The target is an AraC-like DNA-binding protein from Roseiarcus fermentans: MFALADKPMHVVIAAMHAQPERKWTLEALARIAGMSRSSFAVRFKRTVGEPAMDYLTRWRMIVASDRLANRGMPIAVVAPLVGYESEGAFGAAFKRVMGYSPKQFERAAAG

The starting binder is a nanobody: QVQLQESGGGLVQTGGSLRLSCKASGRTFSDLTMAWSRQAPGKQREFVASIFYIEDITYYSGSVKGRFTVSRDNAKETVYLQMNDLKPEDSAVYYCAANRGFVPPFDLDKYAYWGRGTQVTVSS

Here is the predicted structure of the unmutated complex.
């Protein structure tokens, strides 16, 4: 339940949303939340409903899909903007999360 | 846990406009990814538009892009579909759909909650 005010989790979510390209770790997110790594992992999953690193991956793919479909950015530009150094790794994650490869997604979005 | 009620359908002439509304109740609206689909008689259900729960990121089918606009008002717990430059092929029952959190774009099978639909008929 994102809307119930768990202020440390809200702050962490806002940080991930603002900088999807940043090399986030559980340790860094826990530091922002003001708690230990293990306490943060448990609380994030309980509050948000999934592990923090999975949430980050889904957010990265949402942002990537917007850049590909709505802003016409090439795959090579989008991958690093969402924290992927490898187009192969980006493509695999994108397909797993979105159900299409980046190229297939662009074609589906175009019509 | 989420109940959806569409309104705003009706009969309109080719080139006209309609605005559909979908009121959501039961869960926190700001956690919902919302979509519009449509189904004409004898046709499969078709994705129309969606709006994600975060930052109002939107997607459109190619057949409606540039003519339709999806938007949301969290205070009113309502999603809208503004339909401009309507064509006879836009005639269908329009359904509102919702799911908590992430949904892959265009994937209607991943939406858990569905409204009863509202009829849009575009005459020549």
């Amino acid at each position: 339940m994102f809307a119930l005010a768990d202020k440390p989790m809200h702050v962490v979510i806002a940080a991930m949303h603002a900088q999807p390209e940043r090399k986030w770790t559980l340790e860094a997110l826990a530091r922002i939340a003001g708690m230990s790594r293990s306490s943060f992992a448990v609380r994030f999953k309980r509050t948000v409903g999934e592990p923090a690193m999975d949430y980050l991956t889904r957010w990265r793919m949402i942002v990537a899909s917007d850049r590909l479909a709505n802003r016409g950015m090439p795959i090579a530009v989008v991958a690093p903007l969402v924290g992927y150094e490898s187009e192969g790794a980006f493509g695999a994650a994108f397909k797993r999360v979105m159900g299409y490869s980046p190229k297939q997604f662009e074609r589906a979005a175009a019509g | 846990q989420v109940q959806l009620q569409e309104s705003g359908g009706g009969l309109v002439q080719t080139g006209g406009s309609l605005r559909l509304s979908c009121k959501a109740s039961g869960r926190t609206f700001s956690d919902l990814t919302m979509a519009w689909s449509r189904q004409a008689p004898g046709k499969q259900r078709e994705f129309v538009a969606s709006i994600f729960y975060i930052e109002d990121i939107t997607y459109y089918s190619g057949s409606v892009k540039g003519r339709f606009t999806v938007s949301r008002d969290n205070a009113k717990e309502t999603v809208y579909l503004q339909m401009n430059d309507l064509k006879p092929e836009d005639s269908a029952v329009y359904y509102c759909a919702a799911n908590r959190g992430f949904v892959p774009p265009f994937d209607l099978d991943k939406y858990a909650y569905w409204g009863r639909g509202t009829q849009v008929t575009v005459s020549s």

The site is a largely helical surface. The binder's CDR2 loop lies across target H17, W59, I62 and the stretch from S65 to N70, while CDR3 covers a greasy patch around target V97, M98 and F105. Residues are numbered sequentially along each chain, not by an antibody scheme. All structures here, and all calls on whether a swap helps binding, are computed rather than measured. Each mutant is built on the working design, meaning the best one so far.

F106N makes the binder bind worse in the prediction. In CDR3, F106 rests against target F105, A108 and A109, a nonpolar patch that probably suits a ring better than a small amide. The mutant cannot be placed reliably, so its contacts are unknown.

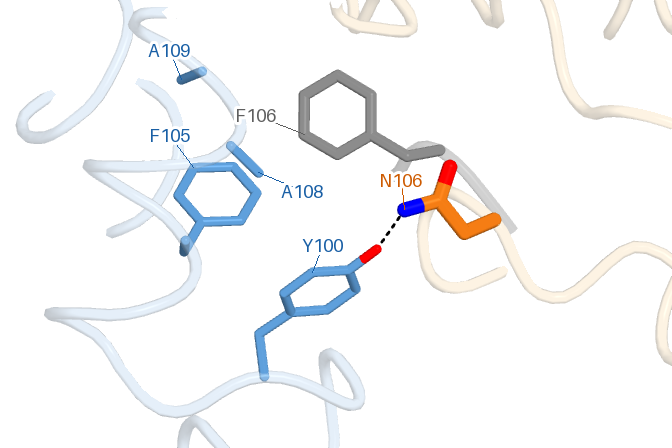
Binder F106N beside target Y100, F105, A108 and A109, with the old side chain gray, the new one orange and target residues blue. Here and below, any dashes link polar atoms that lie close in one sampled model; the text counts only contacts that most of the models share.

What F52R does to predicted binding is reduce it. F52, in CDR2, leans on target I62. No dependable arrangement emerges with arginine, perhaps because its charge is awkward beside that hydrocarbon side chain.

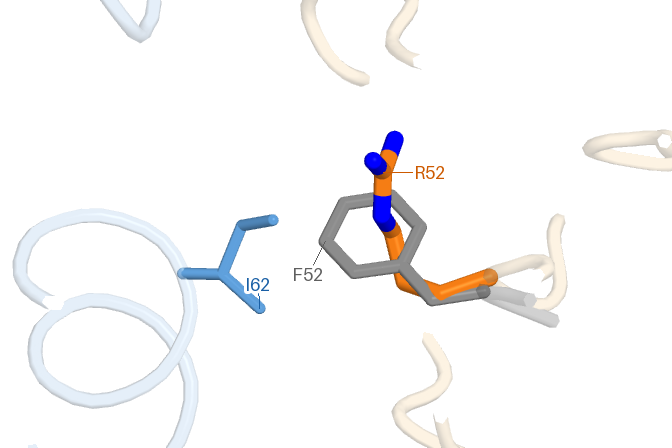
Binder F52R beside target I62.

With I57T, the expected affinity falls. I57, also in CDR2, lies against target W59 and D66. Threonine would offer the tryptophan less nonpolar surface, though the modelled complex is too uncertain to confirm this.

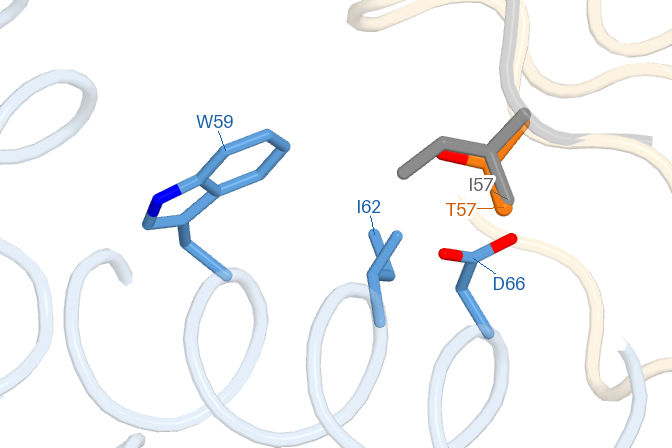
Binder I57T with target W59, I62 and D66.

R27F leaves the binder predicted to bind about as well as before. Neither side chain at this CDR1 position keeps a consistent hold on the target, which fits the result. The starting sequence remains the working design.

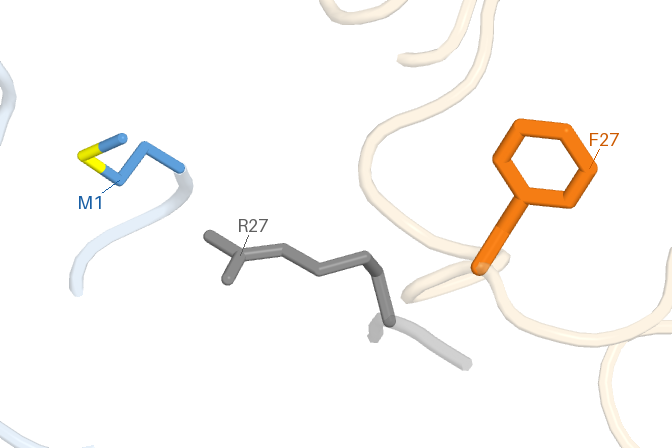
Binder R27F with target M1.

F102V improves computed binding greatly and becomes the working design. The CDR3 phenylalanine touches target R58, I62, V97 and M98, and valine keeps all but R58. Elsewhere, binder Y59 gains a hydrogen bond to the backbone of target S65 and contact with N70, binder P104 reaches target Y100, and binder P105 leaves target M98. A smaller nonpolar side chain may let both loops settle more comfortably.

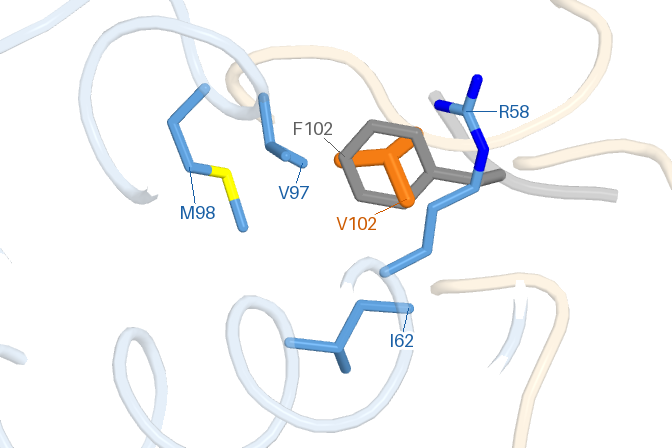
Binder F102V among target R58, I62, V97 and M98.

With I54P+D107N, predicted affinity drops. In CDR2, proline keeps isoleucine's contacts with target H17 and W59 but gives up Y55 and I62. In CDR3, asparagine loses aspartate's faint brush with target Y100. Binder S30 also parts from target M1, and binder Y59 from target A69 and N70. Thinner packing is a plausible cause, but neither swap can be blamed alone.

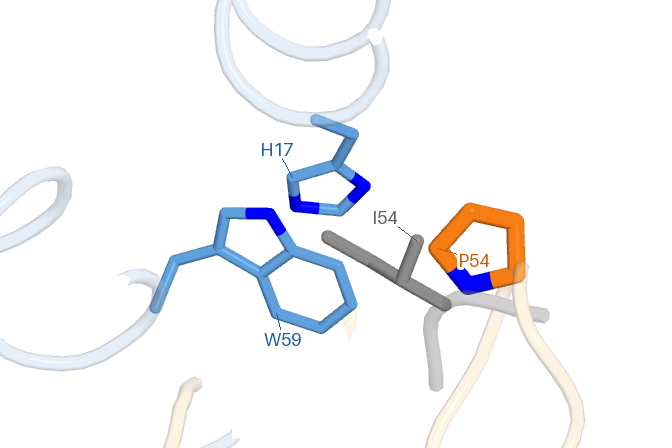
Binder I54P with target H17 and W59, the old binder superimposed on the new pose.

F106N, now alongside V102, makes modelled binding far worse. Here the ring contacts target Y100 as well as F105, A108 and A109. Asparagine again yields no trustworthy placement, reinforcing the idea that this patch needs nonpolar cover.

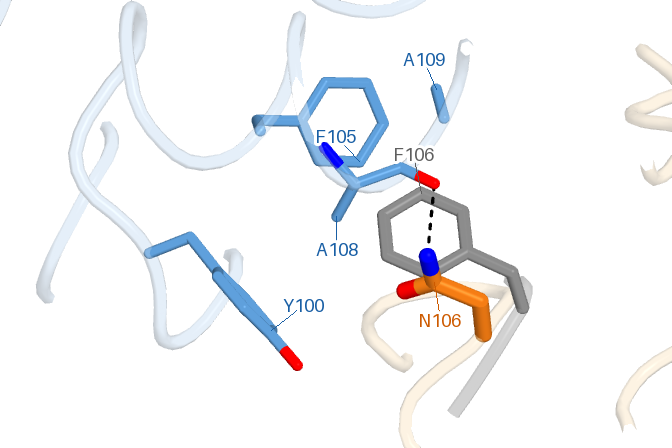
Binder F106N with target Y100, F105, A108 and A109.

The effect of F52I is a large reduction in predicted binding. Isoleucine still meets target I62, but binder Y59 loses its hydrogen bond to the backbone of target S65. The branched shape may disturb how CDR2 sits.

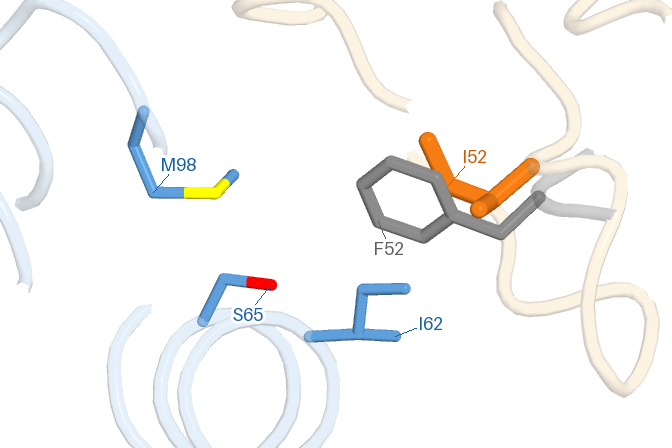
Binder F52I with target I62, S65 and M98.

After Y53G, computed affinity falls. This CDR2 tyrosine only grazes target R58 and I62. Glycine makes no lasting contact, and binder Y59 slips off target A69, so the ring may help support the loop.

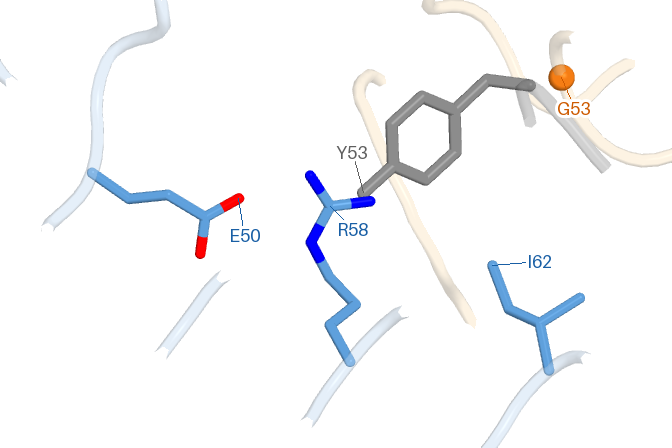
Binder Y53G with target E50, R58 and I62.

E55Y is predicted to make the binder bind far worse. The CDR2 glutamate hydrogen-bonds to target H17 and rests on W59, whereas tyrosine merely skims H17. Binder S30 also loses target M1. A bulky ring probably fits this spot poorly.

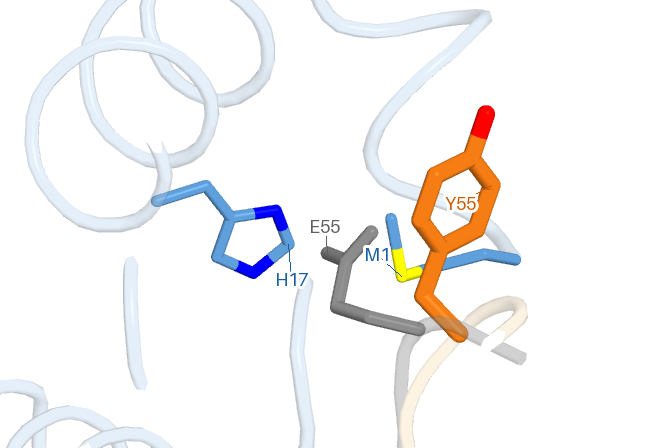
Binder E55Y with target M1 and H17, the old binder superimposed on the new pose.

What F52L does to modelled binding is cut it sharply. Leucine preserves the contact with target I62, yet binder Y59 loses its hydrogen bonds to the backbone of target S65 and D66, and binder S30 leaves target M1. As with isoleucine, being greasy and touching I62 is apparently not enough.

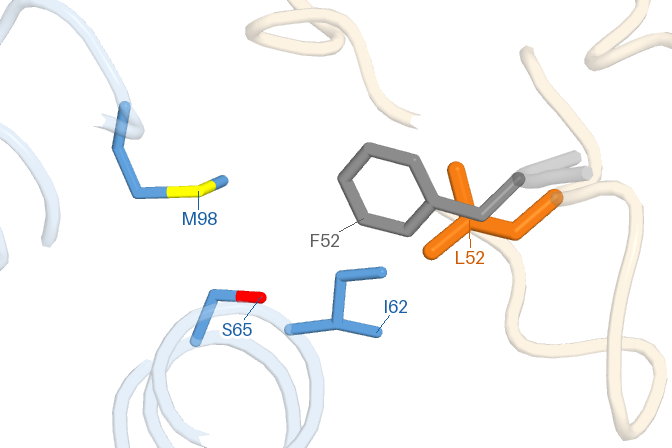
Binder F52L with target I62, S65 and M98.

With S30V, expected affinity declines. The CDR1 serine touches target M1 and hydrogen-bonds to its backbone. Valine has no hydroxyl and holds neither contact, while binder Y59 loses its bond to the backbone of target S65. Either loss could contribute. The working design still carries only F102V.

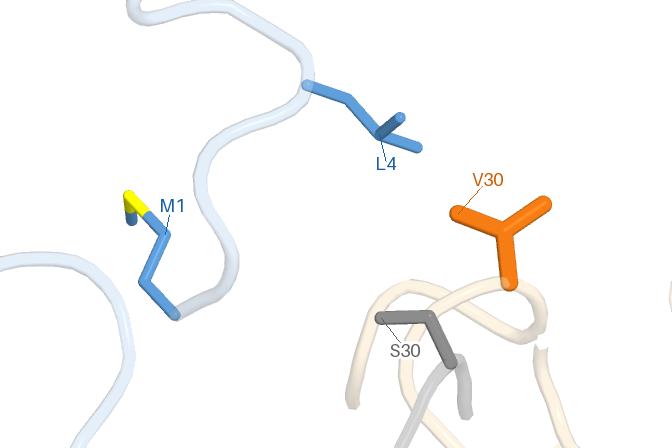
Binder S30V with target M1 and L4.

F52Q+Y59M makes the binder bind better in the prediction, and both CDR2 swaps join the working design. Glutamine stays against target I62. Methionine keeps tyrosine's packing with target S65, A69 and F105, but drops the N70 contact and the hydrogen bonds to S65 and D66.

The binder also shifts on the target. Its D31 now hydrogen-bonds to the backbone of target F2, and its Y53 touches target F2 and hydrogen-bonds to target Y55. Binder S30 and P104 let go of target M1 and Y100, respectively. The new seating may repay the lost bonds, but the credit belongs to the pair, since neither swap is tested alone.

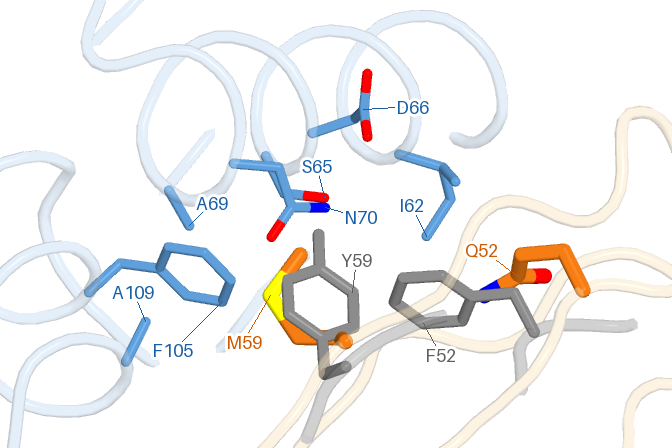
Binder F52Q+Y59M with target I62, S65, D66, A69, N70 and F105.

E55G brings a large improvement in computed binding and is carried forward. In the shifted complex, the glutamate lies on target W59 without its earlier bond to H17. Glycine hardly reaches W59, and binder I54 loses that contact too, so the contacts do not explain the gain. Glycine might ease the CDR2 turn or remove a poorly satisfied charge.

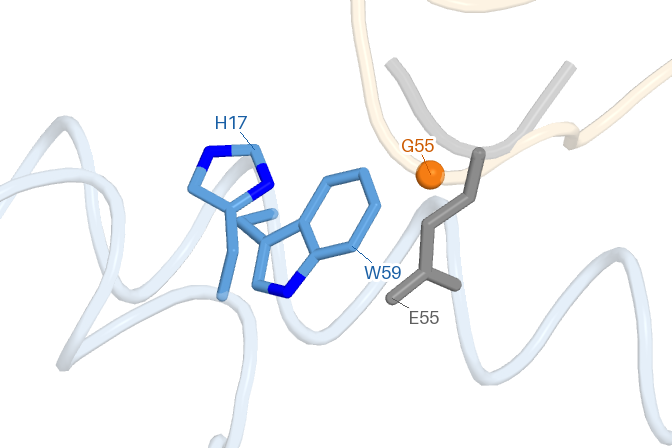
Binder E55G with target H17 and W59.

With F106V, predicted affinity falls steeply. Valine retains target Y100 but loses F105, A108 and A109, and a backbone hydrogen bond between binder framework residue G62 and target A108 disappears. Together with the asparagine mutants, this suggests that the position needs reach as well as nonpolar character.

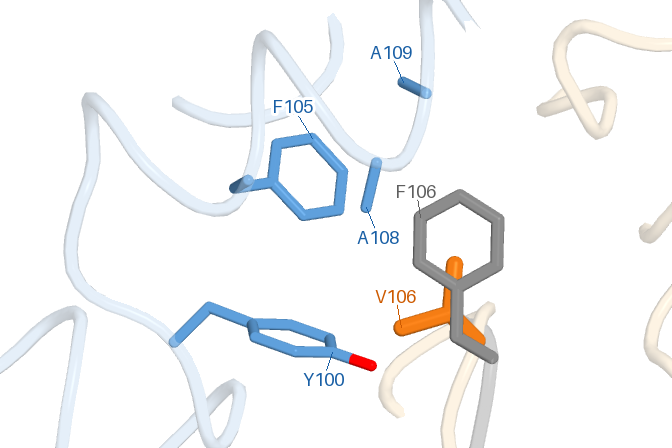
Binder F106V with target Y100, F105, A108 and A109.

V102A makes modelled binding much weaker. In the working design, valine nestles among target Y55, R58, W59 and I62, while alanine only brushes the latter three. Binder I54 regains target W59, but binder G62 loses its bond to target A108. Alanine seems to underfill a space where phenylalanine may have been too large.

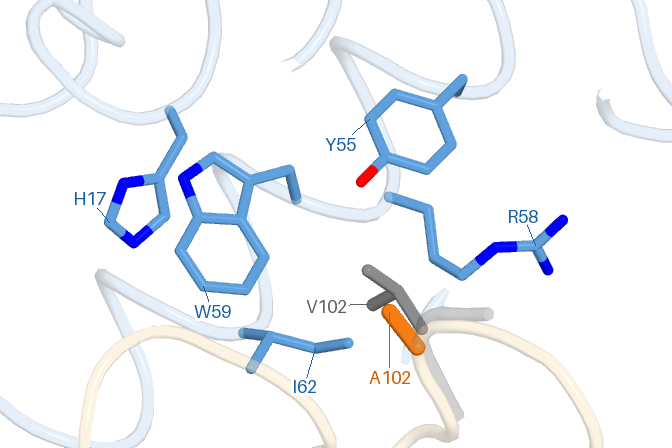
Binder V102A with target Y55, R58, W59 and I62.

What I54V+P104Y does to predicted binding is reduce it severely. Beforehand, binder I54 in CDR2 touches target H17, and binder P104 in CDR3 touches target M98. The mutant has no reliable placement. Trading rigid proline for a large ring could reshape CDR3, but the shorter side chain at 54 may matter too.

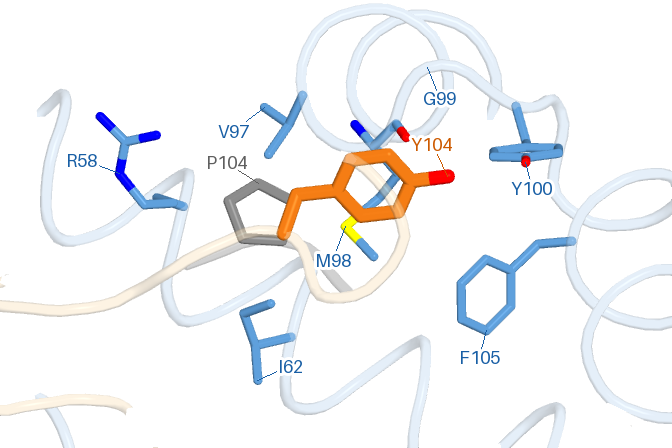
Binder P104Y with target V97, M98, Y100 and F105, the mutant superimposed on the earlier design's pose.

With P105W, computed affinity drops sharply. Tryptophan touches target M98 and F105 just as the CDR3 proline does, and binder I54 regains target W59. However, binder F106 loses target A109, and binder G62 loses its bond to target A108. Extra bulk or a looser backbone may unseat this edge of the interface.

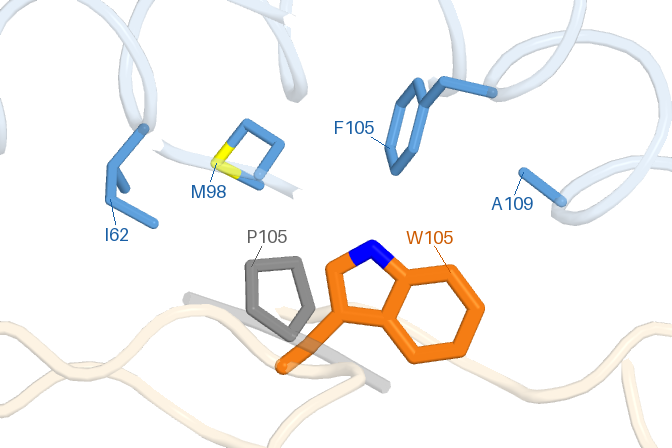
Binder P105W with target I62, M98, F105 and A109.

The best design overall is F52Q+E55G+Y59M+F102V, predicted to bind far better than the start and with a confidently modelled interface: QVQLQESGGGLVQTGGSLRLSCKASGRTFSDLTMAWSRQAPGKQREFVASIQYIGDITMYSGSVKGRFTVSRDNAKETVYLQMNDLKPEDSAVYYCAANRGVVPPFDLDKYAYWGRGTQVTVSS

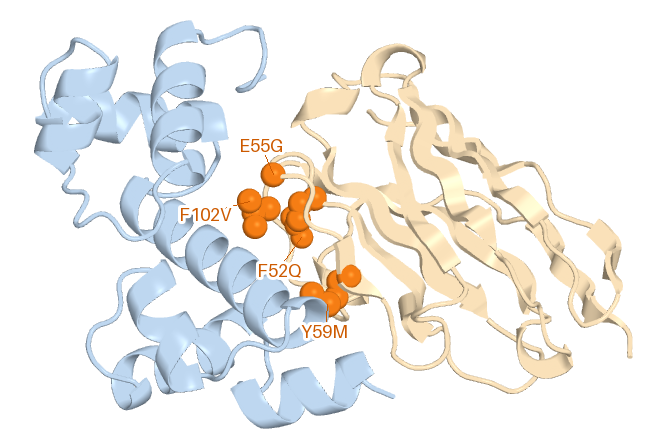
The whole final complex, with the target pale blue, the binder pale orange and side chains that differ from the start as orange spheres.

For this target, the predictions favor nonpolar side chains of the right size along the helical surface. In CDR3, that means a compact valine at 102 against target Y55, R58, W59 and I62, proline at 105 over target M98 and F105, and phenylalanine at 106 spanning target Y100, F105, A108 and A109. In CDR2, they favor isoleucine at 57 against target W59, tyrosine at 53 reaching target F2 and Y55, glycine at 55, and Q52 paired with M59. Binder I54 and P104 also look worth keeping, though both were changed only in double mutants. Around this core, binder D31, T58, G62, K65 and R100 supply hydrogen bonds.

The predictions disfavor small polar residues at binder positions 57 and 106, trimming 102 to alanine or 106 to valine, large rings at 55, 102 or 105, and lone swaps of F52 to arginine, isoleucine or leucine. They suggest judging each side chain by how it lets its neighbours sit, as well as by what it touches.